The target is a DUF7344 domain-containing protein from Natrialbaceae.

Target sequence: MVFRCIWDMLDEIMAALANGHRRQLLVALLEHNPQEAVQTPEGVRVDGEQLANLQVEMYHNHLPRLEEAGFITWDREQHVVERGPQFEQIKPVLEVFEENANELPVDWP

Starting nanobody, numbered sequentially rather than by an antibody scheme: QLQLVESGGGLVQAGGSMRLSCAASRNISRLTMGWHRQAPGKQRELVAKIYTFWANYADSVKGRFTISRDNTKNTVYLQMNSLKVEDTAVYYCAARPIRESESYWGQGTQVTVSS

Co-folded model of the target and the binder:
């Protein structure tokens, strides 16, 4: 039923936002679509982590979870992530948080 | 107030490589960091930008240039490989808080690619 899908979508939205890497990607997609994963020479760090470790976590855990919820579509071969068919459901929530970022914890997004 | 200081520019032969650095005066974790360039007589154009793990590139530099960041040093880098004469320009570091329209700019660094 369409009504039940809408209710489930709020729980999916909050679950997506419960992780910093997922929040950072979703906010990045709000700013610019599509997004390309950083492809860098050896030893480059992103956000204080080795890029290889971050890529494993993103590709193994976070991207599949966001894709399953419909918030992104993911081209694994080209490392491109786009807004998914359900992105319009999470977009207003992201916008509310972004508009009020000064009132959020310092680690937002 | 955010200050950006570029370094690493200079003269390089076509086919060569060069790495630019941009040191920021404060934490860059909530900022979109980027590189723009302006060739003589042309408008400034985006080269690359990065927010956290995610990057965007101009079509003219894809596969040759790589943007990266080190938040522990508040520094953004542009690795430029397979340089061409048309890459000759002043390169500017830029920072923009997400969802803001205005950017903070560095003073620029000259990159000259000779044939």
């Amino acid at each position: 039923m369409v009504f039940r899908c809408i209710w489930d979508m709020l729980d999916e939205i909050m679950a997506a936002l419960a992780n910093g890497h997922r929040r950072q990607l979703l906010v990045a997609l709000l700013e610019h679509n599509p997004q390309e994963a950083v492809q860098t020479p050896e030893g480059v760090r992103v956000d204080g982590e080795q890029l290889a470790n971050l890529q494993v976590e993103m590709y193994h855990n976070h991207l599949p979870r966001l894709e399953e919820a419909g918030f992104i579509t993911w081209d694994r071969e080209q490392h491109v992530v786009e807004r998914g068919p359900q992105f319009e459901q999470i977009k207003p929530v992201l916008e509310v948080f972004e508009e009020n970022a000064n009132e959020l914890p310092v680690d937002w997004p | 107030q955010l200050q950006l200081v570029e370094s690493g520019g200079g003269l390089v032969q076509a086919g060569g490589s060069m790495r630019l650095s941009c040191a920021a005066s404060r934490n860059i974790s909530r900022l979109t960091m980027g590189w723009h360039r302006q060739a003589p007589g042309k408008q400034r154009e985006l080269v690359a930008k990065i927010y956290t793990f995610w990057a965007n590139y101009a079509d003219s530099v894809k596969g040759r240039f790589t943007i990266s960041r080190d938040n522990t040093k508040n520094t953004v880098y542009l690795q430029m490989n397979s340089l061409k004469v048309e890459d000759t320009a002043v390169y500017y570091c830029a920072a923009r808080p997400i969802r803001e329209s205005e950017s903070y700019w560095g003073q620029g660094t000259q990159v000259t690619v000779s044939s």

All structures and effects on binding here are computational predictions, not measurements.

## Mutant 1: Y51I

Q: Would Y51I make the binder better?

A: Probably not; it looks worse. In the starting design, Tyr51 in the binder's CDR2 rests against Ala28 on a target helix. With isoleucine there, the binder cannot be placed on the target with confidence. A shorter, branched side chain may cover this part of the helix less well than a broad ring.

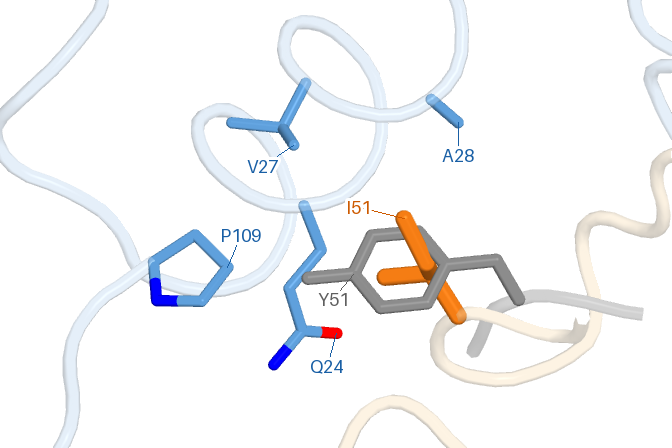
Y51I, with the old side chain in gray, the new one in orange and target residues Gln24, Val27, Ala28 and Pro109 in blue. Each close-up shows one of several predicted models, with close polar atoms joined by dashes; the discussion ignores those that don't recur across predictions.

## Mutant 2: N56Q and I98Y

Q: Is the mutant carrying N56Q and I98Y likely to gain or lose affinity?

A: It is predicted to lose affinity. Binder Asn56 in CDR2 hydrogen-bonds to the target's His32 and Pro34 backbone, while Ile98 in CDR3 lies against target Val27 and Glu31. The mutant has no reliable binding position, so its contacts are unknown, and either mutation could be responsible.

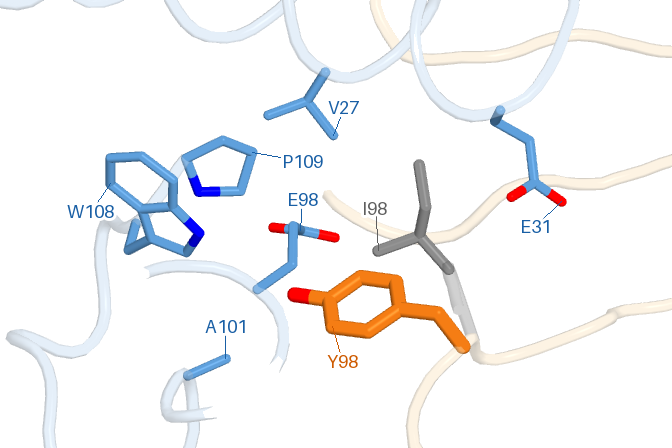
I98Y, overlaid on the earlier design's pose, with target Val27, Glu31, Glu98 and Trp108.

## Mutant 3: P97R

Q: Does the P97R mutant bind more tightly or more loosely than the running best?

A: More tightly, by prediction. Pro97 in the binder's CDR3 has no consistent partner, and the arginine only grazes target Ala101 and Asn102. However, the whole binder shifts. Its Lys49 gains a salt bridge to target Glu31 and a hydrogen bond to target His32, and its Thr32 also meets that glutamate, while its Phe53 leaves target Ala37, Leu51 and Gln55. The gain may owe more to this repositioning than to the arginine's own contacts. P97R is carried forward.

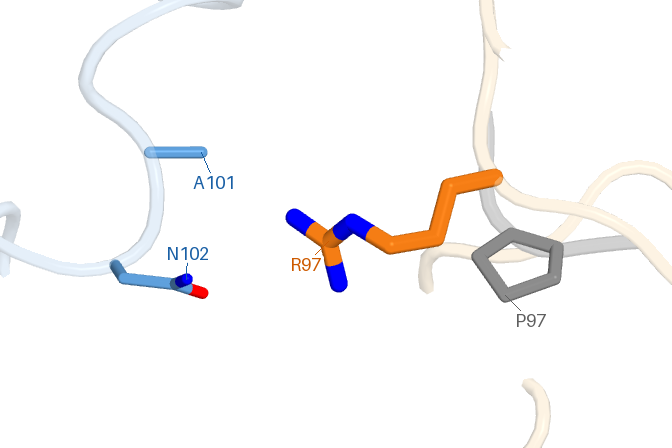
P97R with target Ala101 and Asn102.

## Mutant 4: W54L and R96H

Q: Should the mutant with W54L and R96H be considered a downgrade from the running best?

A: No, it is a predicted upgrade. Binder Trp54 in CDR2 spreads across target Leu25, Ala28, Gln35, Glu36, Ala37 and Met58, and the smaller leucine keeps to Leu25, Ala28 and Gln35. In CDR3, the salt bridge from Arg96 to target Glu31 gives way to a histidine that hydrogen-bonds to the glutamate and lies against it.

Binder Phe53 also gains contact with target His21 and Met58, and binder Arg30 with target Ala101. More compact side chains may let the loops settle closer, though the credit cannot be assigned to either mutation. Both join the running best.

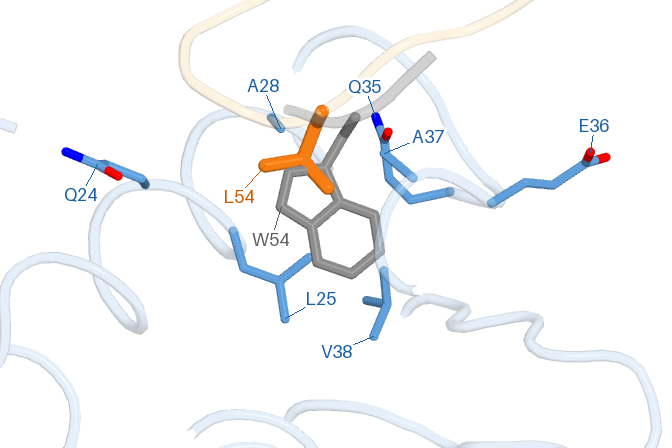
W54L with target Leu25, Ala28, Gln35, Glu36 and Ala37.

## Mutant 5: A55V

Q: Would A55V improve the binder?

A: Probably not; the prediction is worse. Ala55 in the binder's CDR2 just brushes target Gln35, and valine adds only a glancing contact with target Gln39. Elsewhere, binder Ile98 loses touch with target Glu98. These small changes do not clearly explain the decline.

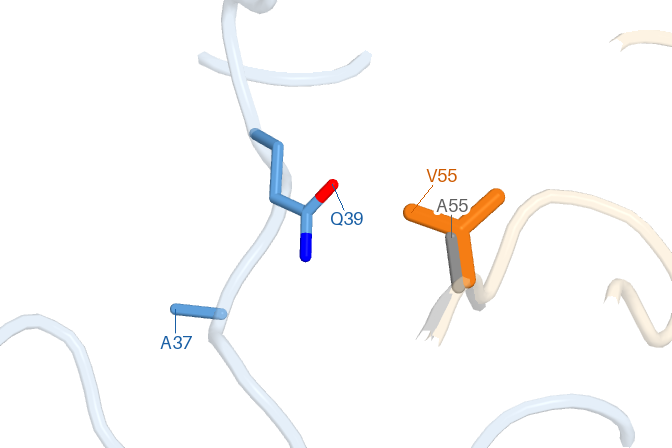
A55V with target Ala37 and Gln39.

## Mutant 6: R30Y and Y51V

Q: Is affinity likely to rise or fall with R30Y and Y51V together?

A: It is expected to fall sharply. In the running best, Arg30 in CDR1 hydrogen-bonds to the target backbone at Ala101, Pro105 and Trp108, and binder Tyr51 covers target Val27 and Ala28. No dependable complex emerges for the mutant. It plausibly gives up both a polar anchor and a packing surface, but their separate costs cannot be read from this pair.

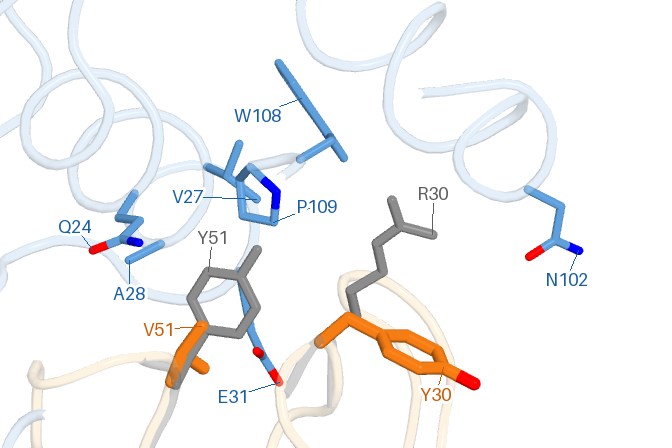
R30Y and Y51V, overlaid on the earlier design's pose, with target Val27, Ala28, Asn102 and Trp108.

## Mutant 7: I50E

Q: Does I50E tighten or loosen binding relative to the running best?

A: Predicted binding is far looser. Ile50 in the binder's CDR2 makes no lasting contact with the target in the running best, yet with glutamate the binder's placement becomes uncertain. Direct contacts offer no explanation. One possibility is that the hydrophobic isoleucine supports the shape of CDR2 and a charge disturbs it.

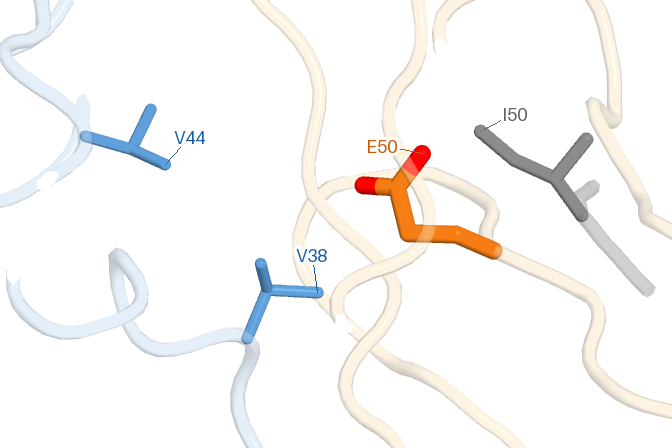
I50E with target Val38 and Val44.

## Mutant 8: R97N

Q: Does R97N count as a downgrade from the running best?

A: Yes, a large one is predicted. Binder Arg97 in CDR3 now hydrogen-bonds to the backbone of target Glu98, whereas asparagine finds no stable partner. Its loop neighbours change too: His96 stops pressing against target Glu31, Ile98 leaves target Val27, and Arg99 trades a salt bridge with target Glu95 for contact with target Glu98 and Glu99. Arginine's long reach may help position the whole loop.

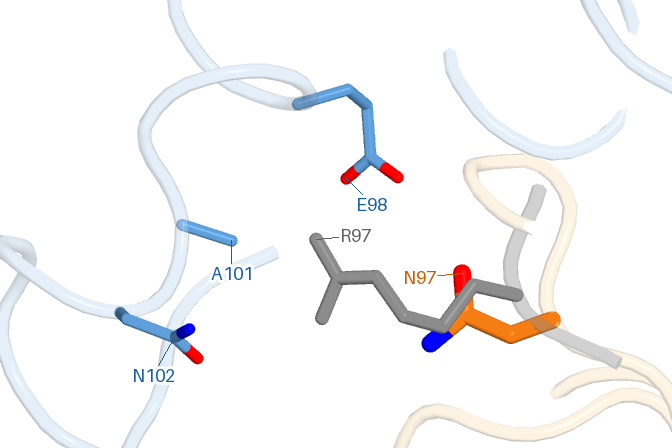
R97N with target Glu98, Ala101 and Asn102.

## Mutant 9: N56Q and I98M

Q: Would combining N56Q with I98M make a better binder?

A: Probably not; it is predicted to be worse. Methionine at binder position 98 keeps isoleucine's contacts with target Val27, Glu31 and Glu98. Binder Asn56 leans on target His32 and hydrogen-bonds to target Gln35, but the longer glutamine bonds to the backbone of target Pro34 instead.

Binder Leu54 also loses target Ala28 and Gln35, and binder Thr32 loses target Glu31, although binder Phe53 picks up target Val38. This suggests a disturbed CDR2, but neither mutation is tested alone.

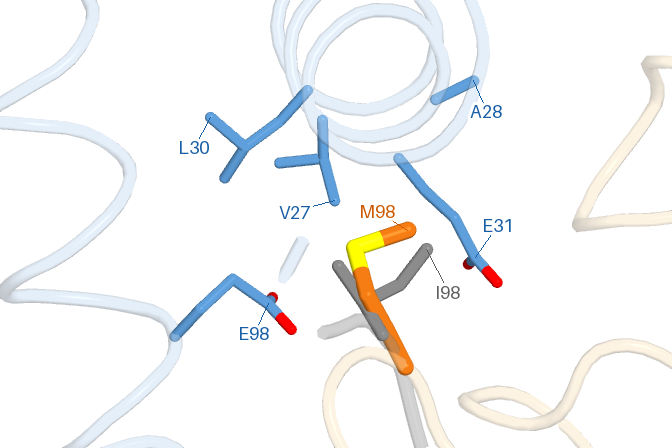
I98M with target Val27, Leu30, Glu31 and Glu98.

## Mutant 10: H96Y

Q: Is the H96Y mutant likely to gain or lose affinity for the target?

A: It is predicted to lose a great deal. His96 in the binder's CDR3 sits against target Glu31 and hydrogen-bonds to it. With tyrosine, no convincing bound arrangement appears. Tyrosine can also donate a hydrogen bond, but its long, rigid side chain may not fit where a compact histidine or a flexible arginine can.

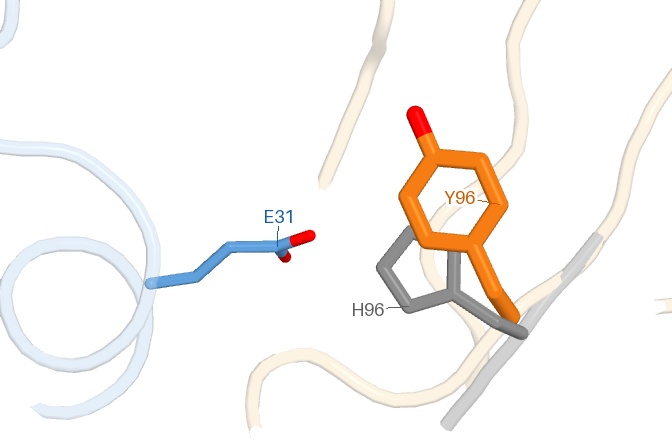
H96Y, overlaid on the earlier design's pose, with target Glu31.

## Mutant 11: R30F

Q: Would the R30F mutant hold the target more tightly or more loosely than the running best does?

A: Much more loosely, according to the prediction. Binder Arg30 in CDR1 bonds to the target backbone at Ala101, Pro105 and Trp108, while phenylalanine makes no persistent contact. The target's C-terminal stretch appears to offer backbone carbonyls, which suit arginine's hydrogen-bond donors. A phenyl ring has no such groups.

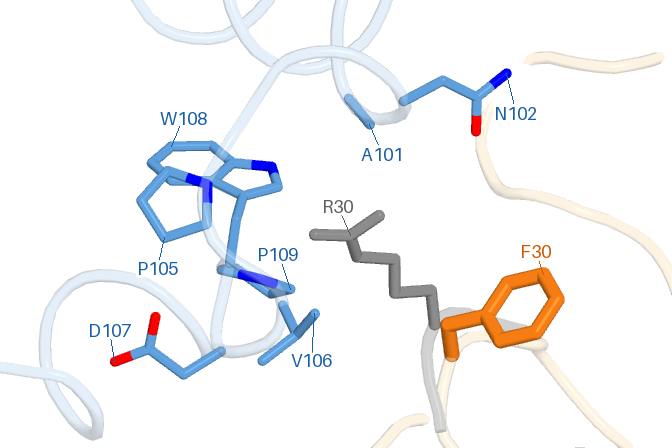
R30F with target Ala101, Pro105, Val106 and Trp108.

## Mutant 12: Y51K

Q: Should Y51K be regarded as a step down from the running best?

A: Yes, the predicted drop is steep. Lysine at binder position 51 keeps tyrosine's contacts with target Val27 and Ala28, reaches target Glu31 and forms a salt bridge with target Glu98. Binder Arg30 gains target Val106 as well.

However, the binder's Phe53, His96 and Ile98 lose their packing against the target's His21, Glu31 and Val27, respectively. The new salt bridge apparently cannot make up for removing a ring from this nonpolar patch and loosening the fit around it.

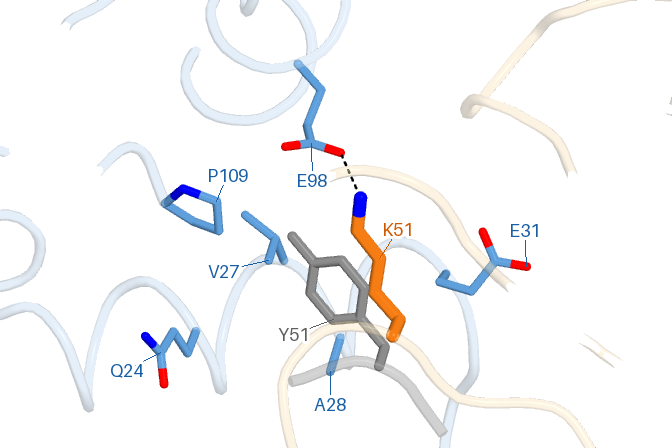
Y51K with target Val27, Ala28, Glu31 and Glu98.

## Mutant 13: R30Q

Q: Would the binder be better with R30Q?

A: Probably not; it looks worse. Glutamine at binder position 30 hydrogen-bonds to the target backbone at Val106 and Trp108, but lacks arginine's bonds to target Ala101 and Pro105. Binder His96 loses its packing against target Glu31, while binder Phe53 gains target Val38. The setback is milder than with phenylalanine, consistent with a site that rewards hydrogen-bond donors and prefers arginine's reach or charge.

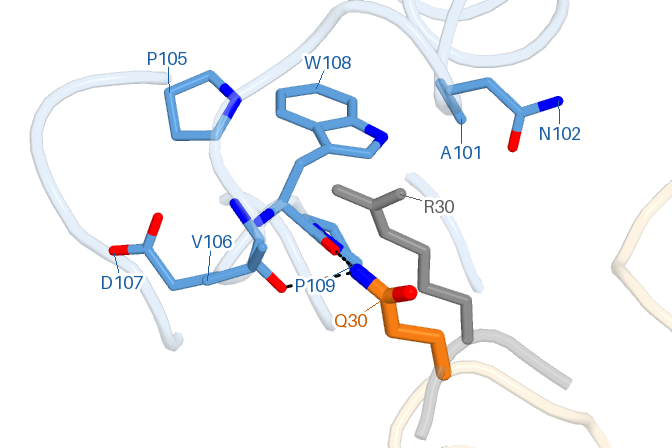
R30Q with target Ala101, Pro105, Val106 and Trp108.

## Mutant 14: I98V

Q: Is I98V likely to raise or lower affinity?

A: Likely neither; predicted affinity holds. Ile98 in the binder's CDR3 touches target Val27, Glu31 and Glu98, and the smaller valine retains only the first. This suggests that the hydrophobic contact with target Val27 matters more than those with the glutamates. The running best keeps isoleucine.

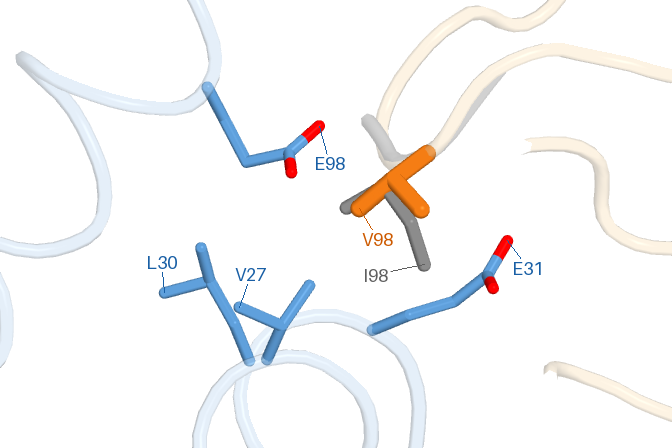
I98V with target Val27, Leu30, Glu31 and Glu98.

## Mutant 15: Y51E

Q: Is binding tighter or looser with Y51E than in the running best?

A: It is expected to be far looser. The binder gives up the Tyr51 ring that covers target Val27 and Ala28, and no trustworthy placement remains. Glutamate is probably a poor match for this nonpolar patch, and nearby target Glu31 may repel it. Since isoleucine and lysine also fare worse here, negative charge is unlikely to be the whole explanation.

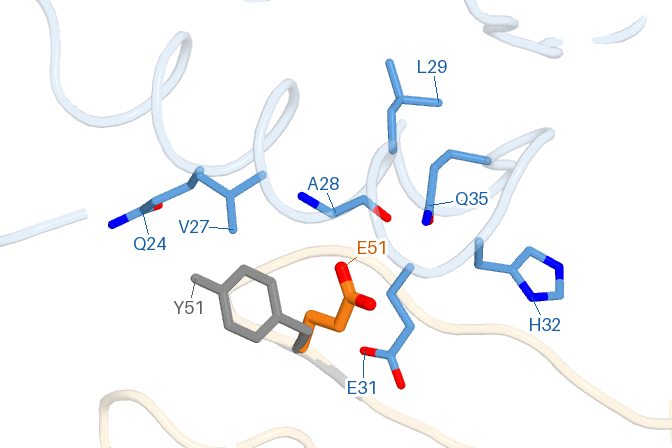
Y51E, overlaid on the earlier design's pose, with target Val27, Ala28, Glu31 and His32.

## Mutant 16: M33V

Q: Is the M33V mutant a downgrade from the running best?

A: No, it is predicted to be an upgrade. Neither methionine nor valine at position 33, in the binder's CDR1, makes sustained contact with the target, so contacts do not explain the gain. Valine favors β-strands and may steady the scaffold beside binder Thr32, which meets target Glu31. M33V is kept.

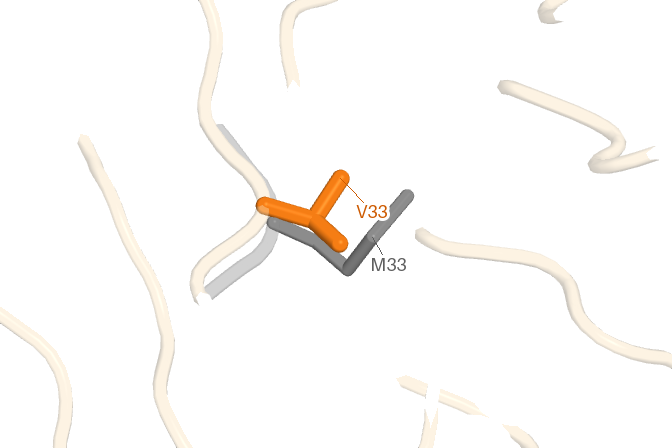
M33V, with no target residue near enough to be drawn.

## The overall best and what the target wants

The best design carries M33V, W54L, R96H and P97R. It is predicted to be far better than the start, with moderate confidence in its modelled interface.

Final sequence: QLQLVESGGGLVQAGGSMRLSCAASRNISRLTVGWHRQAPGKQRELVAKIYTFLANYADSVKGRFTISRDNTKNTVYLQMNSLKVEDTAVYYCAAHRIRESESYWGQGTQVTVSS

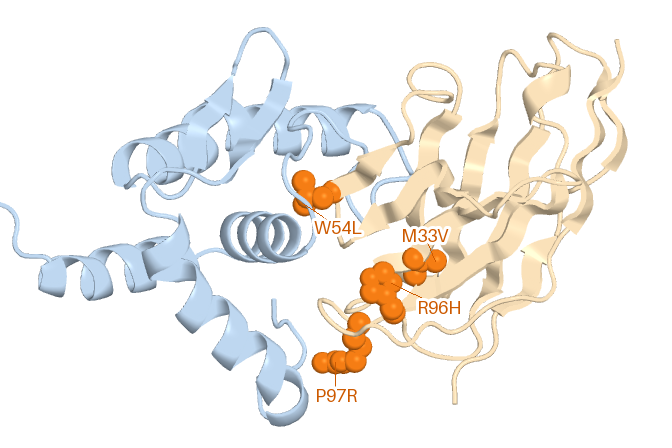
The final complex, with the target in pale blue, the binder in pale orange and side chains that differ from the start as orange spheres.

The predictions favor a binder that covers the target helix around Leu25, Val27 and Ala28 with well-fitted nonpolar surface. On the binder, that means tyrosine at 51, leucine at 54 (tested only alongside His96) and isoleucine or valine at 98. Binder Phe53, which is never varied, extends this patch to target His21, Gln24, Leu54 and Met58.

Around that patch, they favor hydrogen-bond donors of suitable length. The binder's Arg30 reaches the target's C-terminal backbone, its Thr32 and His96 engage target Glu31, and its Lys49 and Asn56 bond to target His32 and Gln35, respectively. Binder Lys62 and Arg99 add salt bridges to target Glu36 and Glu95. The binder's Val33, Ile50 and Arg97 are also favored despite having no firm target contact in the final complex, perhaps because they shape the loops.

The changes to avoid in the binder, by these predictions, are phenylalanine or glutamine at 30, glutamate at 50, isoleucine or either charge at 51, valine at 55, tyrosine at 96 and asparagine at 97. Glutamine at 56 and larger side chains at 98 are doubtful too, though they are only tried together.